Interviewer: What surface does the binder cover? The target is an AlpA family transcriptional regulator from the Terrabacteria group, possibly just one domain: MTTSALRPALTAVDIGERLSLNRTSVYRLFSRKNHPLPHVRTGDTGVRVQADTFERWLREEEQMSVGATTSRRRA

The starting nanobody, numbered sequentially like the target, is: QVQLQESGGGLVQAGGSLRLSCAASGSILDHDILTWYRQAPGKQREWVATMVGEKSKRYASSVEGRFTLSRDNAKNTVYLQMNSLKPEDTAVYYCNLKDDDGDYWGQGTQVTVSS

Co-folded model of the target and the binder:
């Protein structure tokens, strides 16, 4: 095992603390149709998000429209 | 459906400041994701800054320390305070809002920074 999975998974509460969102708003990020926050459901405790997944999701939000054109004229 | 309108652009000398506003036609919710992009003529659109909630404010390295995001939910408005402006900041600035189902854009506001 060359890399550690020791970074604790984030709960909905943890994500809410990082974003200043209440739990309902955090669940909206999980269930949104536009670029949902990836998560793993657990039957016991609800939802978990790996810390690196959360950081990657934030970077993806930054970059989703970089370089994009408004060239929808081809539809 | 949400409509966005940017304002506050203009001509400013290098070293100057502008505050851009992005006014939404409806409520901006706490979990909505708000992003500013900019596009100079002949260039691809580039990321400027993103706000998720009240505490997650992220900035492109080219603007960090000079630009500041804020929001006023009572006015359904997001602000981009731009200080220490440089000619390379010249661009059309676009506000983007992503809610649960939608992805909304304003028409942009021109910022021109003269040397």
């Amino acid at each position: 095992m060359t890399t550690s999975a020791l970074r604790p998974a984030l709960t909905a509460v943890d994500i809410g603390e990082r974003l200043s969102l209440n739990r309902t708003s955090v669940y909206r990020l999980f269930s949104r149709k536009n670029h949902p926050l990836p998560h793993v459901r657990t039957g016991d405790t609800g939802v978990r998000v790996q810390a690196d997944t959360f950081e990657r999701w934030l970077r993806e939000e930054e970059q989703m429209s970089v370089g994009a054109t408004t060239s929808r004229r081809r539809a | 459906q949400v409509q966005l309108q940017e304002s506050g652009g203009g001509l400013v000398q290098a070293g100057g400041s502008l505050r851009l506003s992005c006014a939404a036609s409806g409520s901006i919710l706490d979990h909505d994701i708000l992003t500013w992009y900019r596009q100079a003529p002949g260039k691809q659109r580039e990321w400027v800054a993103t706000m998720v909630g009240e505490k997650s404010k992220r900035y492109a390295s080219s603007v960090e320390g000079r630009f500041t995001l804020s929001r006023d939910n009572a006015k359904n408005t997001v602000y981009l305070q731009m200080n220490s402006l440089k000619p390379e900041d010249t661009a059309v600035y676009y506000c983007n809002l992503k809610d649960d189902d939608g992805d909304y854009w304003g028409q942009g506001t021109q910022v021109t920074v003269s040397s």

Designer: It covers the target's helices and loops from Leu19 to Asn34, plus a stretch around Glu61, Glu62 and Ser65. All structures and binding outcomes here are computed, not measured. Each variant is built on the best design so far, the incumbent, and compared with it.

Interviewer: What does I33N+T50Y+V52F do in CDR1 and CDR2?

Designer: Computed binding goes down sharply. The binder's Ile33 originally rests against the target's Arg32, Trp57 and Glu61, and its Val52 against Leu19. The variant has no reliable placement, and no single replacement can be blamed.

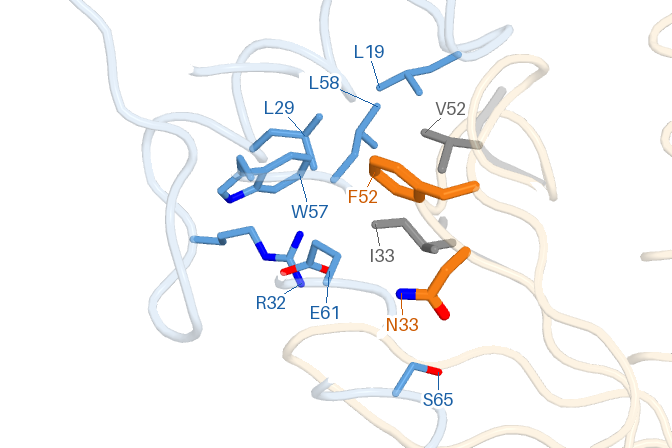
V52F and I33N near target Leu19, Trp57 and Glu61, with old side chains gray, new ones orange and target residues blue. Throughout, dashed lines are the polar contacts of just the one model drawn; the text counts only contacts that most of the models share.

Interviewer: And H31Q+K98R, in CDR1 and CDR3?

Designer: That is predicted to be neutral. The binder's Gln31 adds a hydrogen bond to target Ser25. Its Arg98 gains a salt bridge to Glu61 and a hydrogen bond to Asn34, but approaches the positive Arg32, which may offset the gains.

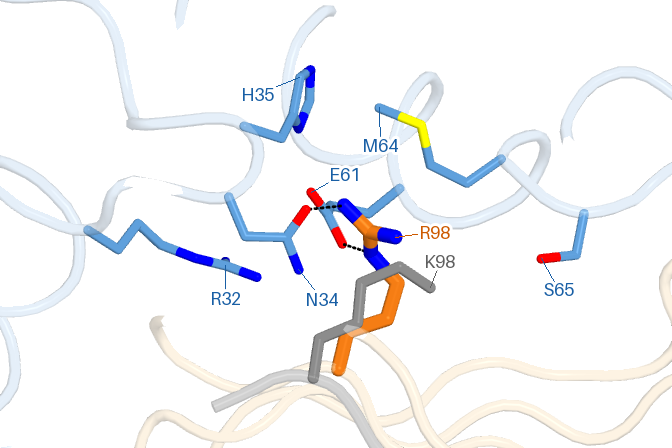
K98R beside target Arg32, Asn34 and Glu61.

Interviewer: What about K55N+K98Y+D100Y?

Designer: Predicted binding is much weaker, with no dependable arrangement. Three charges disappear, including the binder's Asp100, which forms a salt bridge with target Arg28. That loss might contribute.

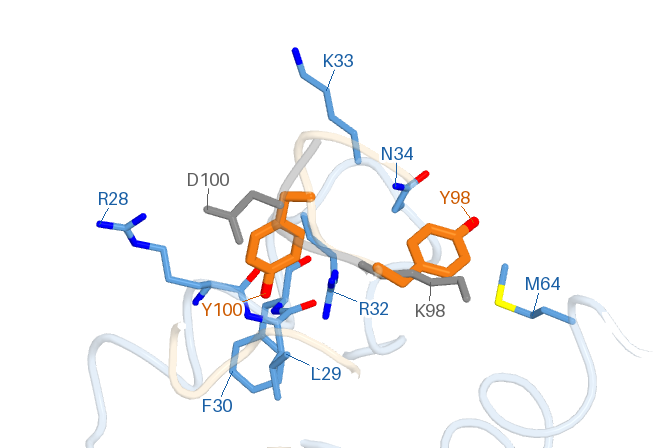
D100Y and K98Y, overlaid on the incumbent's pose, near target Arg28 and Arg32.

Interviewer: How does I33M+R58Y fare?

Designer: It is predicted to be strongly deleterious. The binder's Arg58, in CDR2, pairs with the target's Glu55 and Glu62, and tyrosine cannot supply that charge. The complex is too uncertain to separate the two replacements.

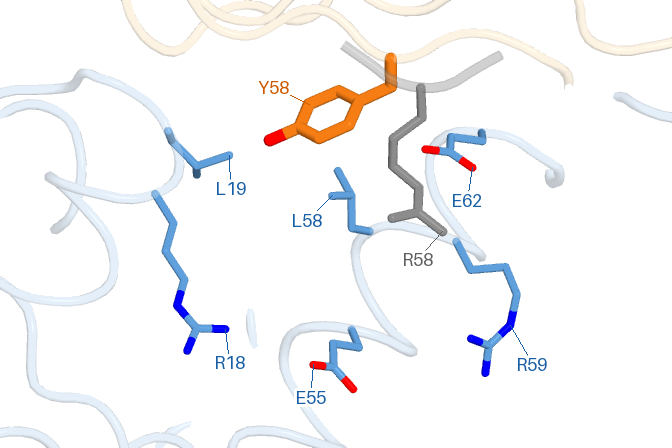
R58Y near target Glu55 and Glu62.

Interviewer: And D30W+S56Y+K98Q?

Designer: Computed binding drops steeply, and the docking is unresolved. Two small binder residues that only graze the target become aromatic, while Lys98, which lies against target Met64, loses its charge. Either crowding or charge could matter.

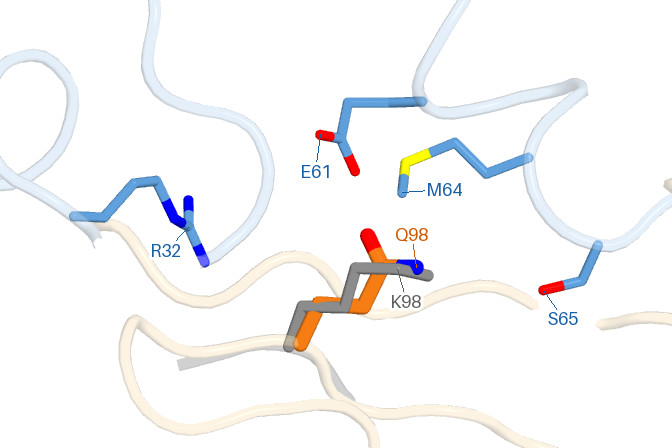
K98Q, overlaid on the incumbent's pose, near target Glu61 and Met64.

Interviewer: What happens with S56W+K98R?

Designer: Predicted binding is stronger, making this the incumbent. The binder's Ser56 hardly reaches the target, whereas Trp56 settles against Leu19 and Leu58, a natural match for a large hydrophobic ring. Arg98 again reaches target Glu61 and Asn34. Since K98R also appears in a neutral variant, tryptophan is the likelier contributor, though it is not tested alone.

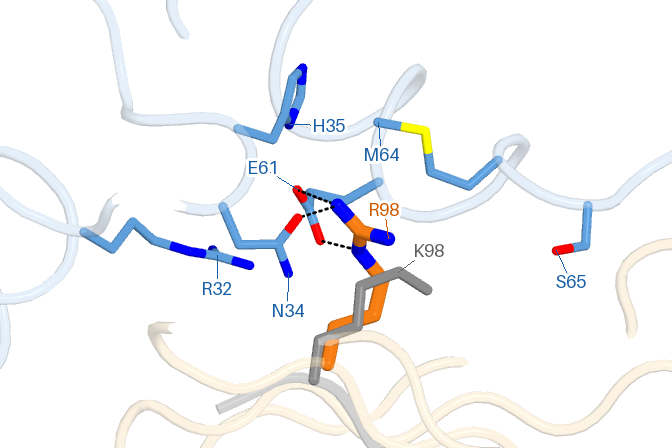
K98R with target Asn34, Glu61 and Met64.

Interviewer: What about T50V alone?

Designer: Computed binding goes down a long way. Valine touches target Glu62 just as threonine does, but the binder's framework Tyr37 and Arg45 lose hydrogen bonds to the backbone of Glu62 and Ser65, respectively, although Tyr37 gains one to Ser65. Perhaps the hydroxyl suits this polar neighborhood; the contacts hardly explain so large an effect.

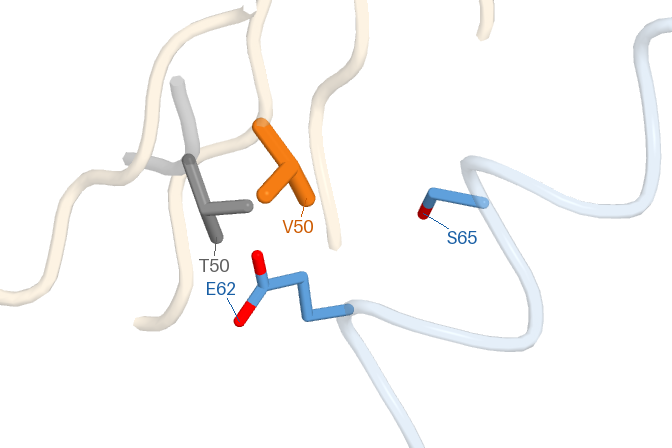
T50V beside target Glu62 and Ser65.

Interviewer: And R58L?

Designer: It is predicted to be highly deleterious, leaving no trustworthy pose. Leucine removes the binder's salt bridge to target Glu62 and offers no hydrogen bond instead, suggesting this carboxylate needs a polar partner.

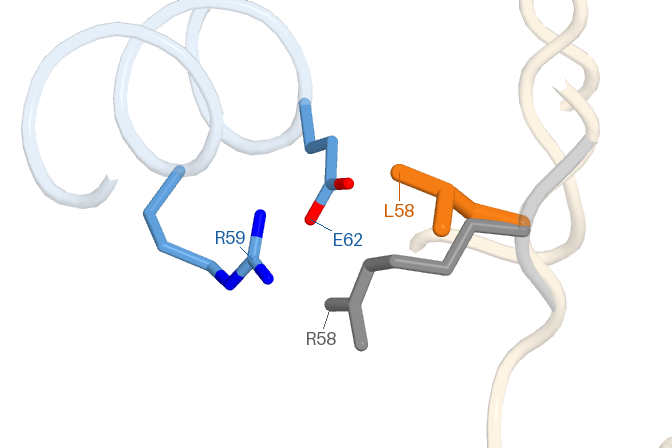
R58L, overlaid on the incumbent's pose, near target Arg59 and Glu62.

Interviewer: How does H31Q do by itself?

Designer: Computed binding goes up, and it is carried forward. Glutamine keeps histidine's contacts with target Ser25, Arg28 and Leu29, and adds a hydrogen bond to Ser25, plausibly the source of the gain. Its earlier neutral showing with K98R suggests that context matters.

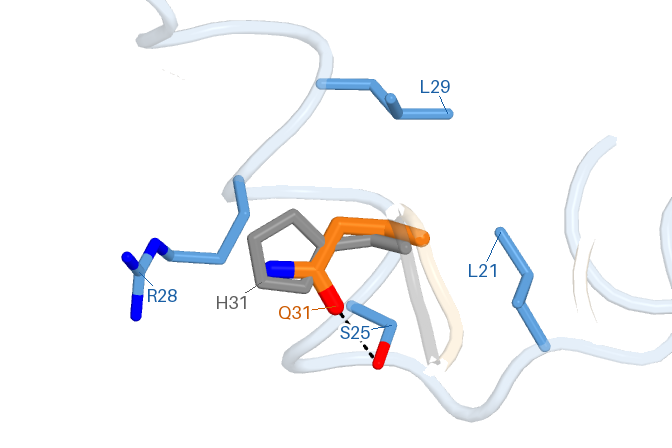
H31Q against target Ser25, Arg28 and Leu29.

Interviewer: What about V52I+R58H in CDR2?

Designer: The pair is predicted to be beneficial and joins the incumbent. The binder's longer Ile52 sits against target Leu21, which valine only brushes. Its His58 exchanges the salt bridge to Glu62 for a hydrogen bond and avoids a like-charge approach to target Arg59. Either replacement could help.

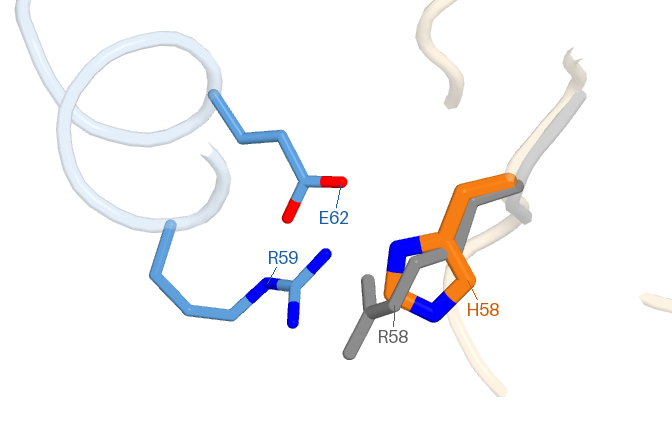
R58H beside target Arg59 and Glu62.

Interviewer: And R98K+Y104G in CDR3?

Designer: Predicted binding is essentially unchanged, so the incumbent stays. Lysine still touches target Glu61 but loses the salt bridge and the Asn34 hydrogen bond, while escaping the approach to Arg32. These may balance. Neither residue at binder position 104 makes lasting contact.

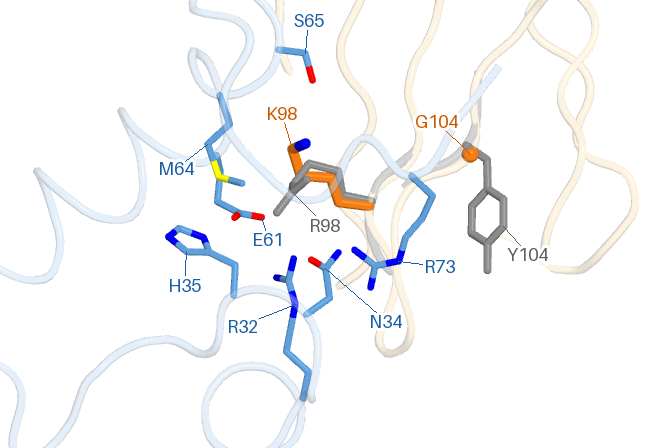
R98K and Y104G, with target Arg32, Asn34 and Glu61.

Interviewer: What does T35N+W56L+D103S do?

Designer: Predicted binding is far weaker. The binder's Leu56 still meets target Leu19 and Leu58, but offers less surface than tryptophan, and its Ile52 shifts from Leu21 to Leu19 and Trp57. Poorer filling may be responsible, though the replacements at the marginal positions 35 and 103 cannot be excluded.

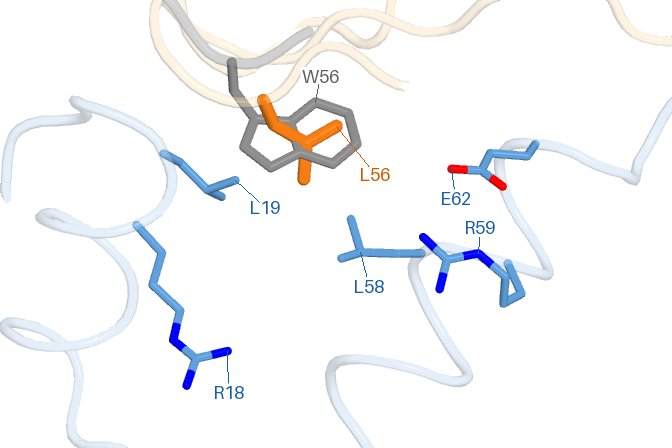
W56L against target Leu19 and Leu58.

Interviewer: And I33M alone?

Designer: Computed binding falls heavily. Methionine touches target Trp57 and Glu61 just as isoleucine does, so the contacts offer no explanation. A compact, branched side chain may fit better than a long, flexible one.

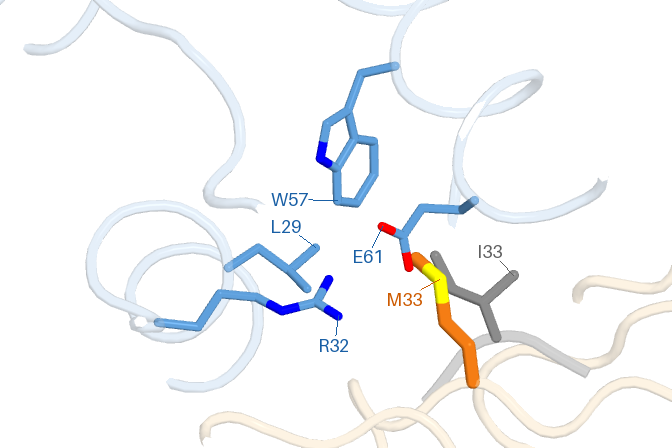
I33M near target Trp57 and Glu61.

Interviewer: What about L29I+R98Y+D103V?

Designer: It is predicted to be severely deleterious, and no convincing complex emerges. Binder positions 29 and 103 are peripheral, but tyrosine at 98 cannot form the salt bridge to target Glu61. Every variant lacking a positive charge there fares badly, though always alongside other replacements.

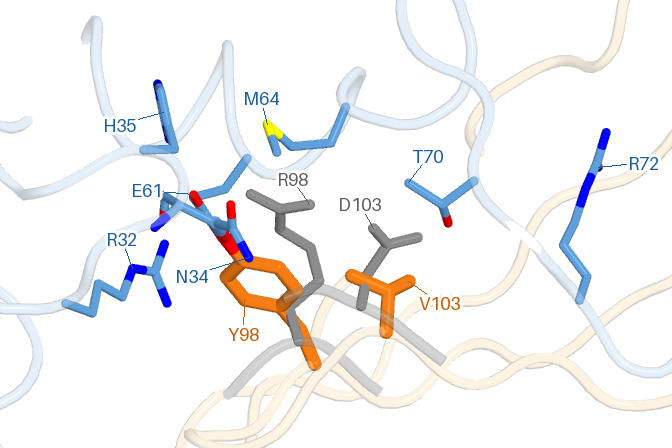
R98Y and D103V, with target Asn34, Glu61 and Arg72.

Interviewer: How does I33V+L34V+D103S fare?

Designer: Predicted binding is stronger, and all three are kept. The binder's Val33 retains target Glu61 but releases Trp57, its Val34 makes no steady contact, and Ser103 only skims Asn34. Its Asp99 gains a backbone hydrogen bond to target Arg32, so the loops may settle better, but the credit cannot be assigned.

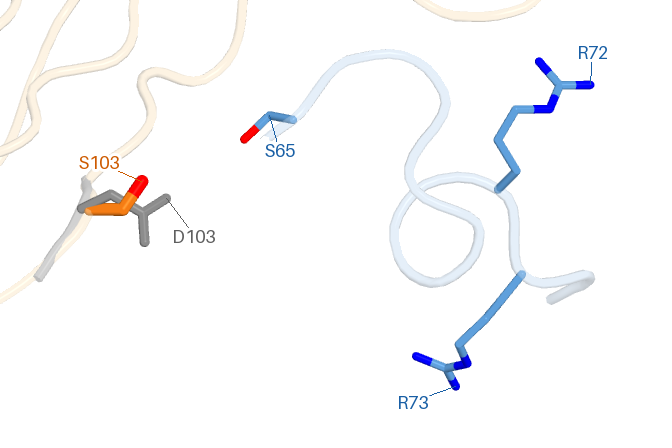
D103S near target Ser65, Arg72 and Arg73.

Interviewer: And K55H+D99Y+G102L?

Designer: Computed binding goes down greatly, and the binder shifts. Its His55 still touches target Ser20, but positions 99 and 102 lose their backbone hydrogen bonds to Arg32 and Asn34, and neighboring CDR3 bonds break too. Bulky side chains probably disturb this close loop-to-loop fit.

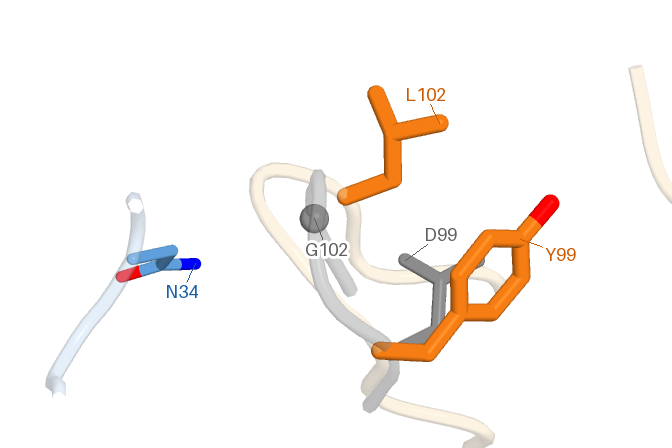
D99Y and G102L near target Asn34.

Interviewer: Which design is best overall?

Designer: The one carrying H31Q+I33V+L34V+V52I+S56W+R58H+K98R+D103S. Its predicted binding is much stronger than the starting design's, with a confidently modelled interface.

Its sequence is: QVQLQESGGGLVQAGGSLRLSCAASGSILDQDVVTWYRQAPGKQREWVATMIGEKWKHYASSVEGRFTLSRDNAKNTVYLQMNSLKPEDTAVYYCNLRDDDGSYWGQGTQVTVSS

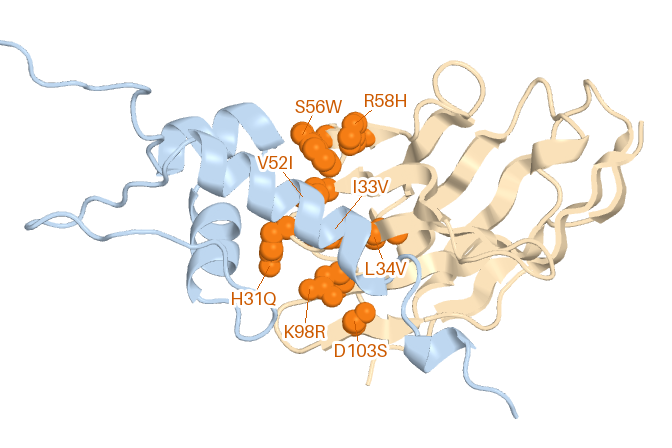
The final complex, with the target pale blue, the binder pale orange and side chains differing from the start as orange spheres.

Interviewer: So what does this target want from a binder?

Designer: The predictions favor hydrophobic cover for its leucines: tryptophan at binder position 56 against Leu19 and Leu58, and isoleucine at 52 against Leu21. Its polar groups suit glutamine at binder position 31 for Ser25, threonine at 50 and a hydrogen-bond donor such as histidine at 58 for Glu62, and apparently arginine or lysine at 98 near Glu61. Binder position 33 does best compact and branched.

They also favor preserving the binder's framework contacts through Tyr37, Trp47 and Trp105, and the backbone bonds from its Asp99, Asp100 and Gly102 to the target's Arg32–Asn34 loop. The clearest things to avoid are methionine at 33, valine at 50 and leucine at 58. Bulky replacements in that CDR3 stretch also look unfavorable, though they are seen only in combination.